Scientist: The target is a cytoplasmic protein from Actinomycetes: MDREQLQEYATASAEDLPGSELTYPFGDNCDVWKVRGKIFMLQTQIAGEPIVVLKATPCDAMALRQEHADISAGYHMNKKHWITIHPDGDVDADLLDELVTDSYLLVVERLPSAQQETLAHVPRRSLTKHQPVRGQEGCRAQGNPQ

The starting minibinder is: MSDRAISEIVERQIRLQGVRLSGADKREVRQILKRRLAFFPEEDENLEEVARDYALELYRRSQ

Colleague: Every structure and change in binding here is predicted, not measured.

Scientist: The binder's Phe39, in helix 2, rests against target Pro25. Gain, loss or no change from F39V?

Colleague: A predicted gain, so this becomes the reference, the best design so far. Val39 touches both Pro25 and Phe26 of the target, perhaps because a compact side chain nestles closer.

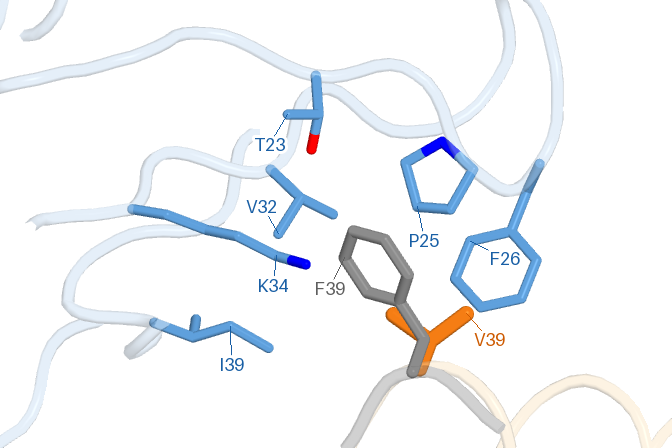
F39V near target Pro25 and Phe26, with the old side chain gray, the new one orange and target residues blue. In every panel, a dashed line is a polar contact in that particular model; the text follows the consensus of the predictions, so the two can differ.

Scientist: Binder Glu49, in helix 3, lies against target His76, hydrogen-bonds to its backbone and forms a salt bridge with target Lys79. What's the verdict on E49D?

Colleague: Unfavourable, with weaker predicted binding, so Glu49 stays. Aspartate keeps the packing and salt bridge but seems too short for the hydrogen bond.

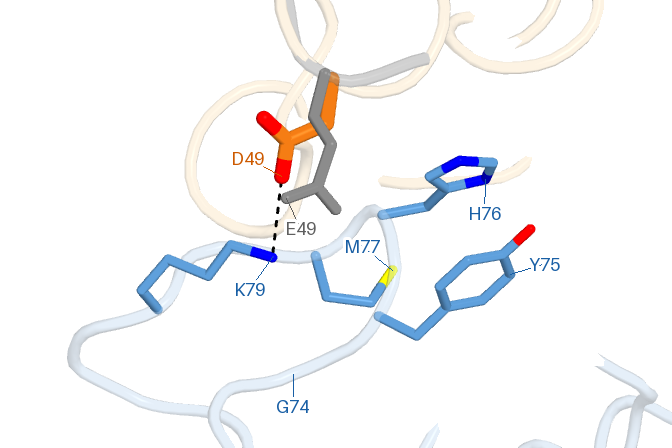
E49D beside target His76 and Lys79.

Scientist: Glu45, in the binder's loop, only grazes target His76, Met77 and Asn78. How should E45K rank?

Colleague: Below the reference in predicted binding, so it is dropped. Lysine brushes target His76 and Asn78, and such faint contacts don't explain the loss.

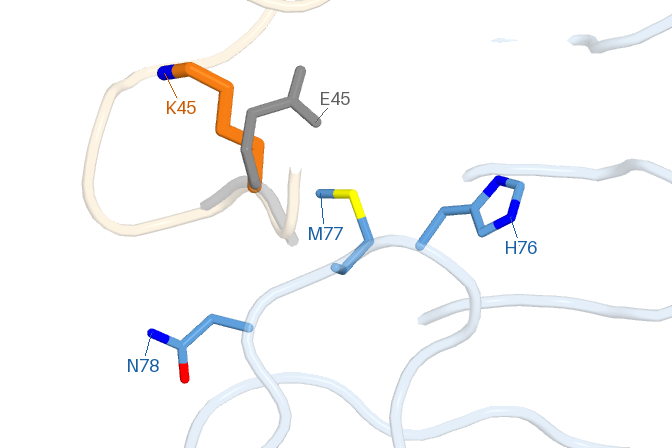
E45K near target His76, Met77 and Asn78.

Scientist: Binder loop residue Phe40 contacts target Phe26, Val32, Ile39, Leu42 and Met77. What does F40V do to complex formation?

Colleague: It is predicted to be favoured, and Val40 joins the reference. Of those partners, valine keeps only Met77. Binder Asp44 gains a salt bridge to target Lys55, while binder Asn46 loses its backbone hydrogen bond and packing with target His76. The loop may settle differently, but the contacts don't clearly explain the gain.

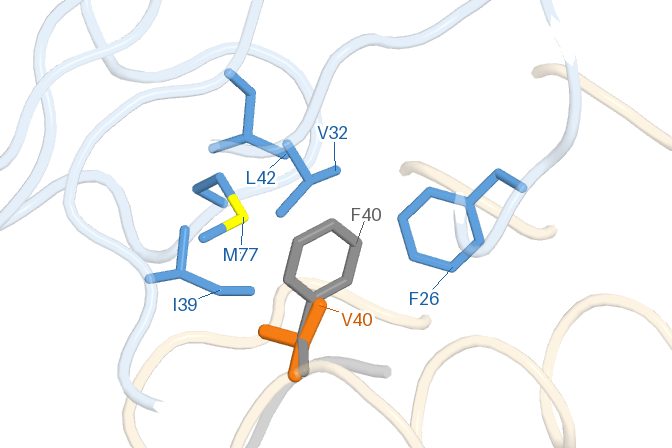
F40V among target Phe26, Val32, Ile39, Leu42 and Met77.

Scientist: Binder Arg36, in helix 2, leans on target Phe26 and hydrogen-bonds to the target's His76 backbone. R36A: keep or toss?

Colleague: Toss; predicted binding worsens sharply. The variant has no reliable modelled pose, but alanine is presumably too small for either contact.

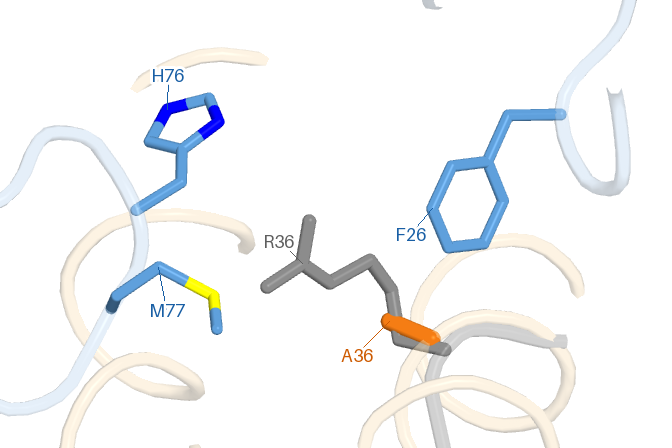
R36A laid onto the earlier design's pose, near target Phe26 and His76.

Scientist: Binder Glu49 still engages target His76 and Lys79. How does E49D stack up against the present reference?

Colleague: Behind it in the prediction, so glutamate remains. Only the salt bridge to target Lys79 survives, again suggesting that glutamate's extra length matters.

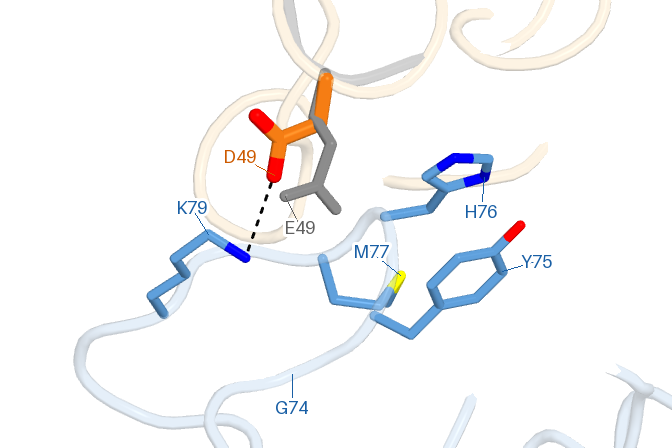
E49D with target His76, Met77 and Lys79.

Scientist: Binder Arg36 contacts target Phe26 and His76, and binder loop residue Asn46 touches target Met77. Gain, loss or no change from R36K/N46D?

Colleague: A large predicted loss, and the pair is dropped. Lys36 keeps target Phe26 but loses the hydrogen bond. Asp46 adds packing and a backbone hydrogen bond with target His76, and binder Val40 reaches target Ile39. The blame can't be assigned to either replacement alone.

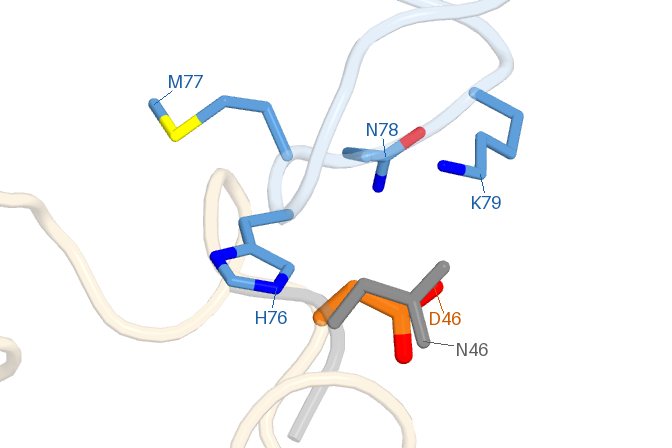
N46D near target His76, Met77 and Asn78.

Scientist: In the binder's loop, Val40 touches target Met77, and the Glu43 backbone hydrogen-bonds to target Asn78. What's the verdict on V40W/E43F?

Colleague: Unfavourable, with far weaker predicted binding, so the reference stands. No dependable pose emerges. Two bulky aromatics may crowd the loop, though their effects can't be separated.

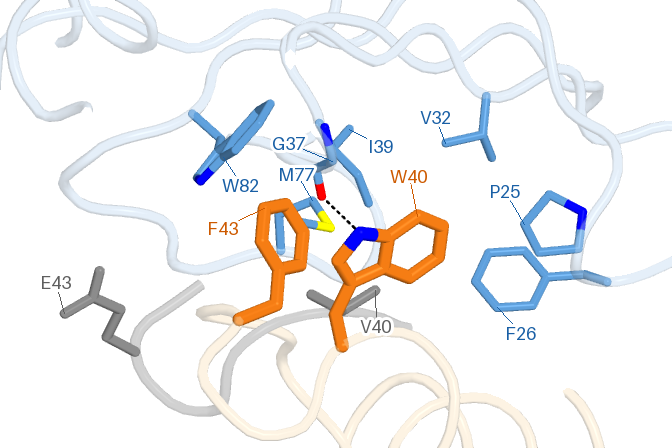
V40W/E43F near target Phe26, Ile39, Met77 and Trp82.

Scientist: Binder Arg36 meets target Phe26 and His76, and binder Val50, in helix 3, sits against that histidine. How should R36K/V50E rank?

Colleague: Far below the reference in predicted binding, so it is set aside. The binder can't be placed with confidence. Putting a charge at a hydrophobic contact could be costly, but V50E isn't tested alone.

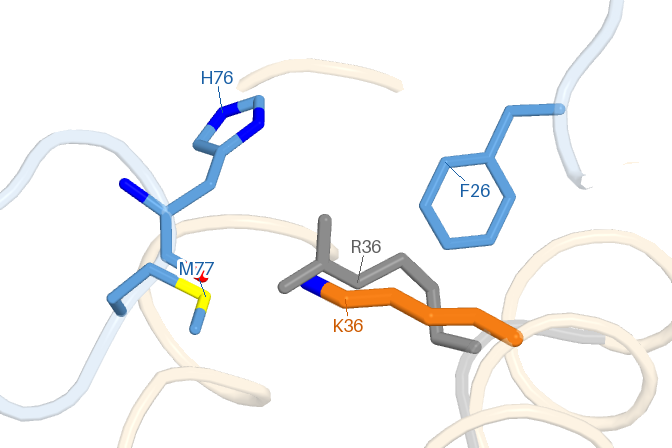
R36K laid onto the earlier design's pose, near target Phe26 and His76.

Scientist: Binder Asp53, in helix 3, hydrogen-bonds to target His76. Predict the effect of D53N.

Colleague: Complex formation is predicted to be disfavoured, so Asp53 stays. Asparagine still makes the hydrogen bond, which suggests the negative charge itself helps.

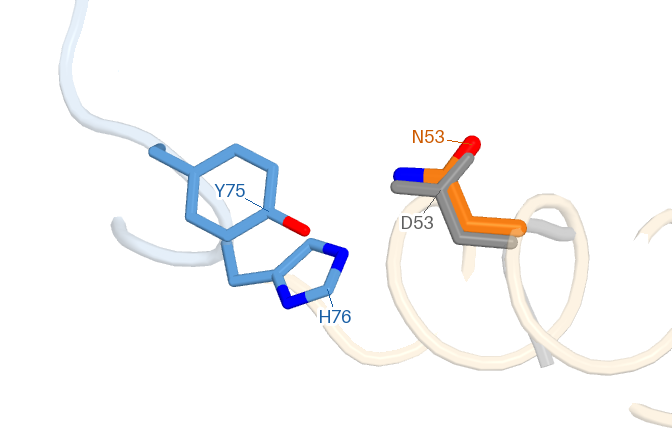
D53N beside target Tyr75 and His76.

Scientist: Binder Arg35, in helix 2, lies against target Phe26. R35H: keep or toss?

Colleague: Toss; binding is expected to worsen greatly, and there is no trustworthy pose. Histidine may lack the reach or charge that arginine supplies.

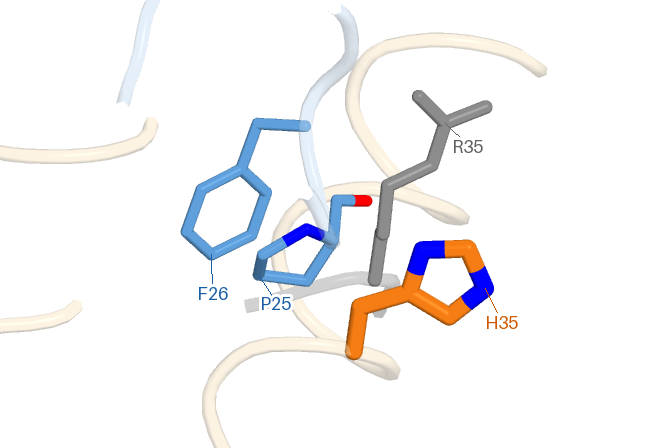
R35H near target Pro25 and Phe26.

Scientist: Binder Glu43 bonds to target Asn78 through its own backbone. How does E43Q stack up?

Colleague: Roughly level in predicted binding, so the reference is unchanged. The bond persists, and binder Val40 picks up target Ile39. A backbone contact probably has little need of the side chain's charge.

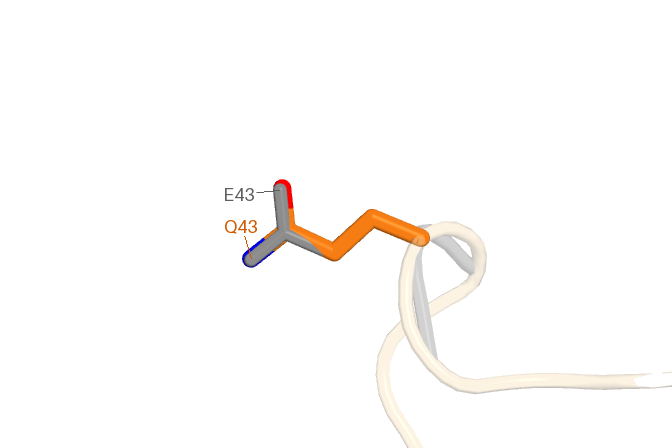
E43Q, with no target residue close enough to be drawn.

Scientist: Binder Glu45 still skims target His76, Met77 and Asn78. Gain, loss or no change from E45V?

Colleague: A predicted gain, and Val45 is carried forward. It hardly touches the target either, but binder Val40 gains target Ile39, and binder Asn46 regains its backbone bond and packing with target His76. Binder Arg36 loses its bond to that histidine's backbone, and binder Asp44 its bridge to target Lys55. Valine may act indirectly, by reshaping the loop.

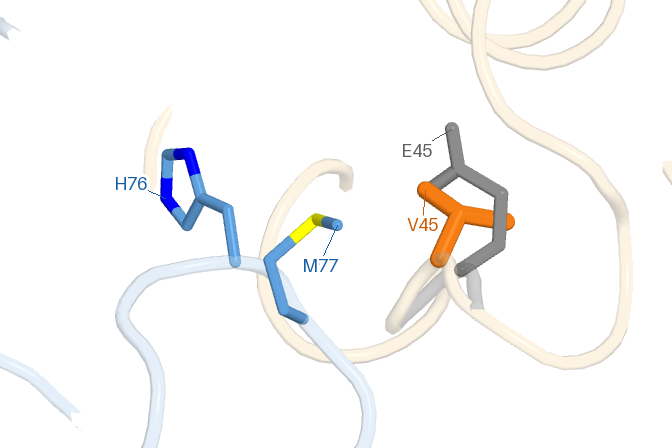
E45V near target His76 and Met77.

Scientist: Binder Arg36 now rests on target Phe26 and hydrogen-bonds to target His76, while binder Val40 touches target Ile39 and Met77. What's the verdict on R36K/V40I?

Colleague: Favourable: predicted binding improves, and both enter the reference. Lys36 keeps only target Phe26, while Ile40 contacts target Phe26 and Met77. Isoleucine may fill that hydrophobic patch better, though neither replacement can take sole credit. Lysine at 36 is evidently acceptable in this combination.

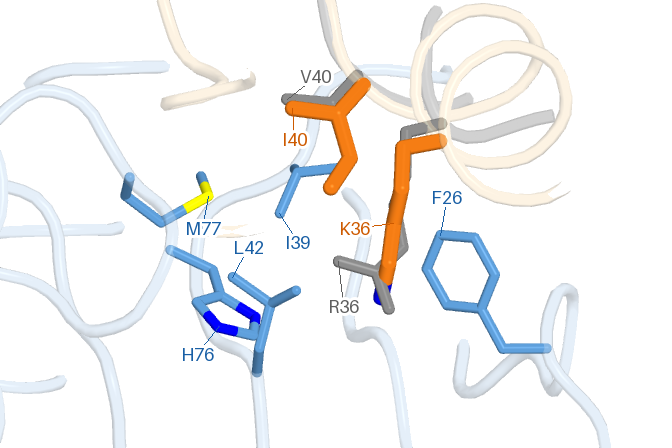
R36K/V40I among target Phe26, Ile39, His76 and Met77.

Scientist: Binder loop residue Asp44 pairs backbones with target Asn78, and both touches and hydrogen-bonds to target Trp82. How should D44K rank?

Colleague: Far below the reference in predicted binding, so Asp44 stays. Lysine retains only the backbone bond, probably because it cannot accept a hydrogen bond from the tryptophan as aspartate can.

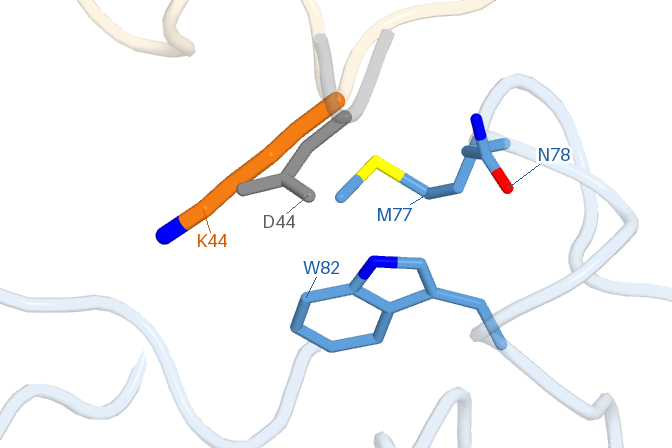
D44K near target Asn78 and Trp82.

Scientist: Binder Glu49 holds target His76 by packing and a hydrogen bond, and target Lys79 by a salt bridge. Predict the outcome of E49R.

Colleague: Complex formation is predicted to be disfavoured, and Glu49 is kept. Arginine merely grazes target His76 and loses the bridge, plausibly repelled by the lysine's positive charge.

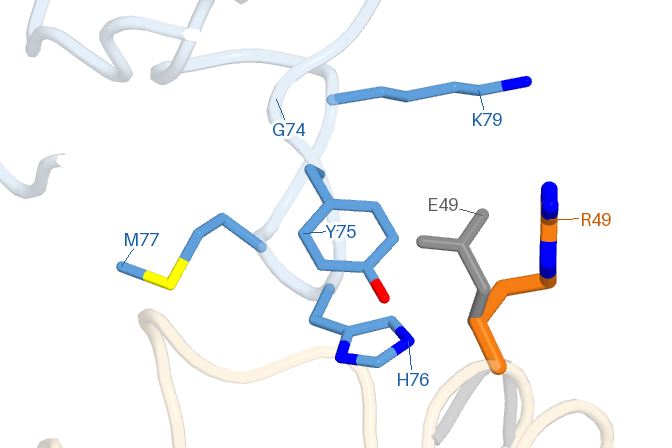
E49R beside target His76 and Lys79.

Scientist: Which variant ranks highest overall?

Colleague: The one carrying R36K/F39V/F40I/E45V, predicted to bind far better than the start, with a confidently modelled interface: MSDRAISEIVERQIRLQGVRLSGADKREVRQILKRKLAVIPEEDVNLEEVARDYALELYRRSQ

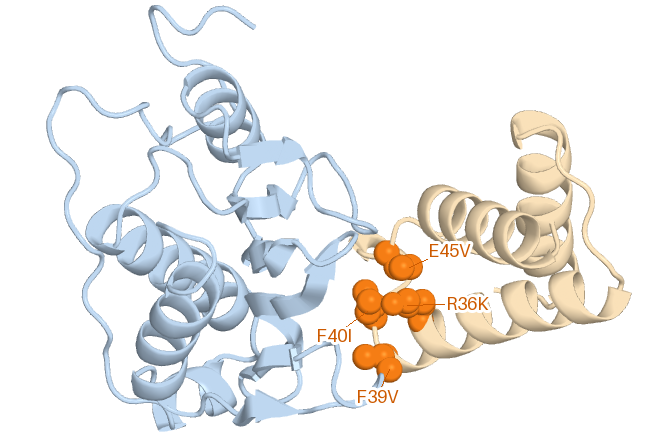
The final complex, with the target pale blue, the binder pale orange and side chains that differ from the start as orange spheres.

Scientist: What does this target want from a binder?

Colleague: Around the target's Pro25, Phe26 and Met77, the predictions favour modest, branched hydrophobic side chains at binder positions 39 and 40, and a long one at 36: arginine, or lysine alongside Ile40.

Along the target's loop from His76 to Lys79, they favour backbone hydrogen bonds from binder positions 43, 44 and 46, with valine at 45 and packing from Val50. Acidic binder residues matter too: Asp44 for target Trp82, Glu49 for target His76 and Lys79, and Asp53 for target His76.

They disfavour positive charge at binder positions 44, 45 and 49, shortening Glu49, neutralising Asp53, alanine at 36 and histidine at 35, although Arg35 makes no clear contact in the final model. R36K/N46D, V40W/E43F and R36K/V50E also fare badly, but that warning applies only to the pairs.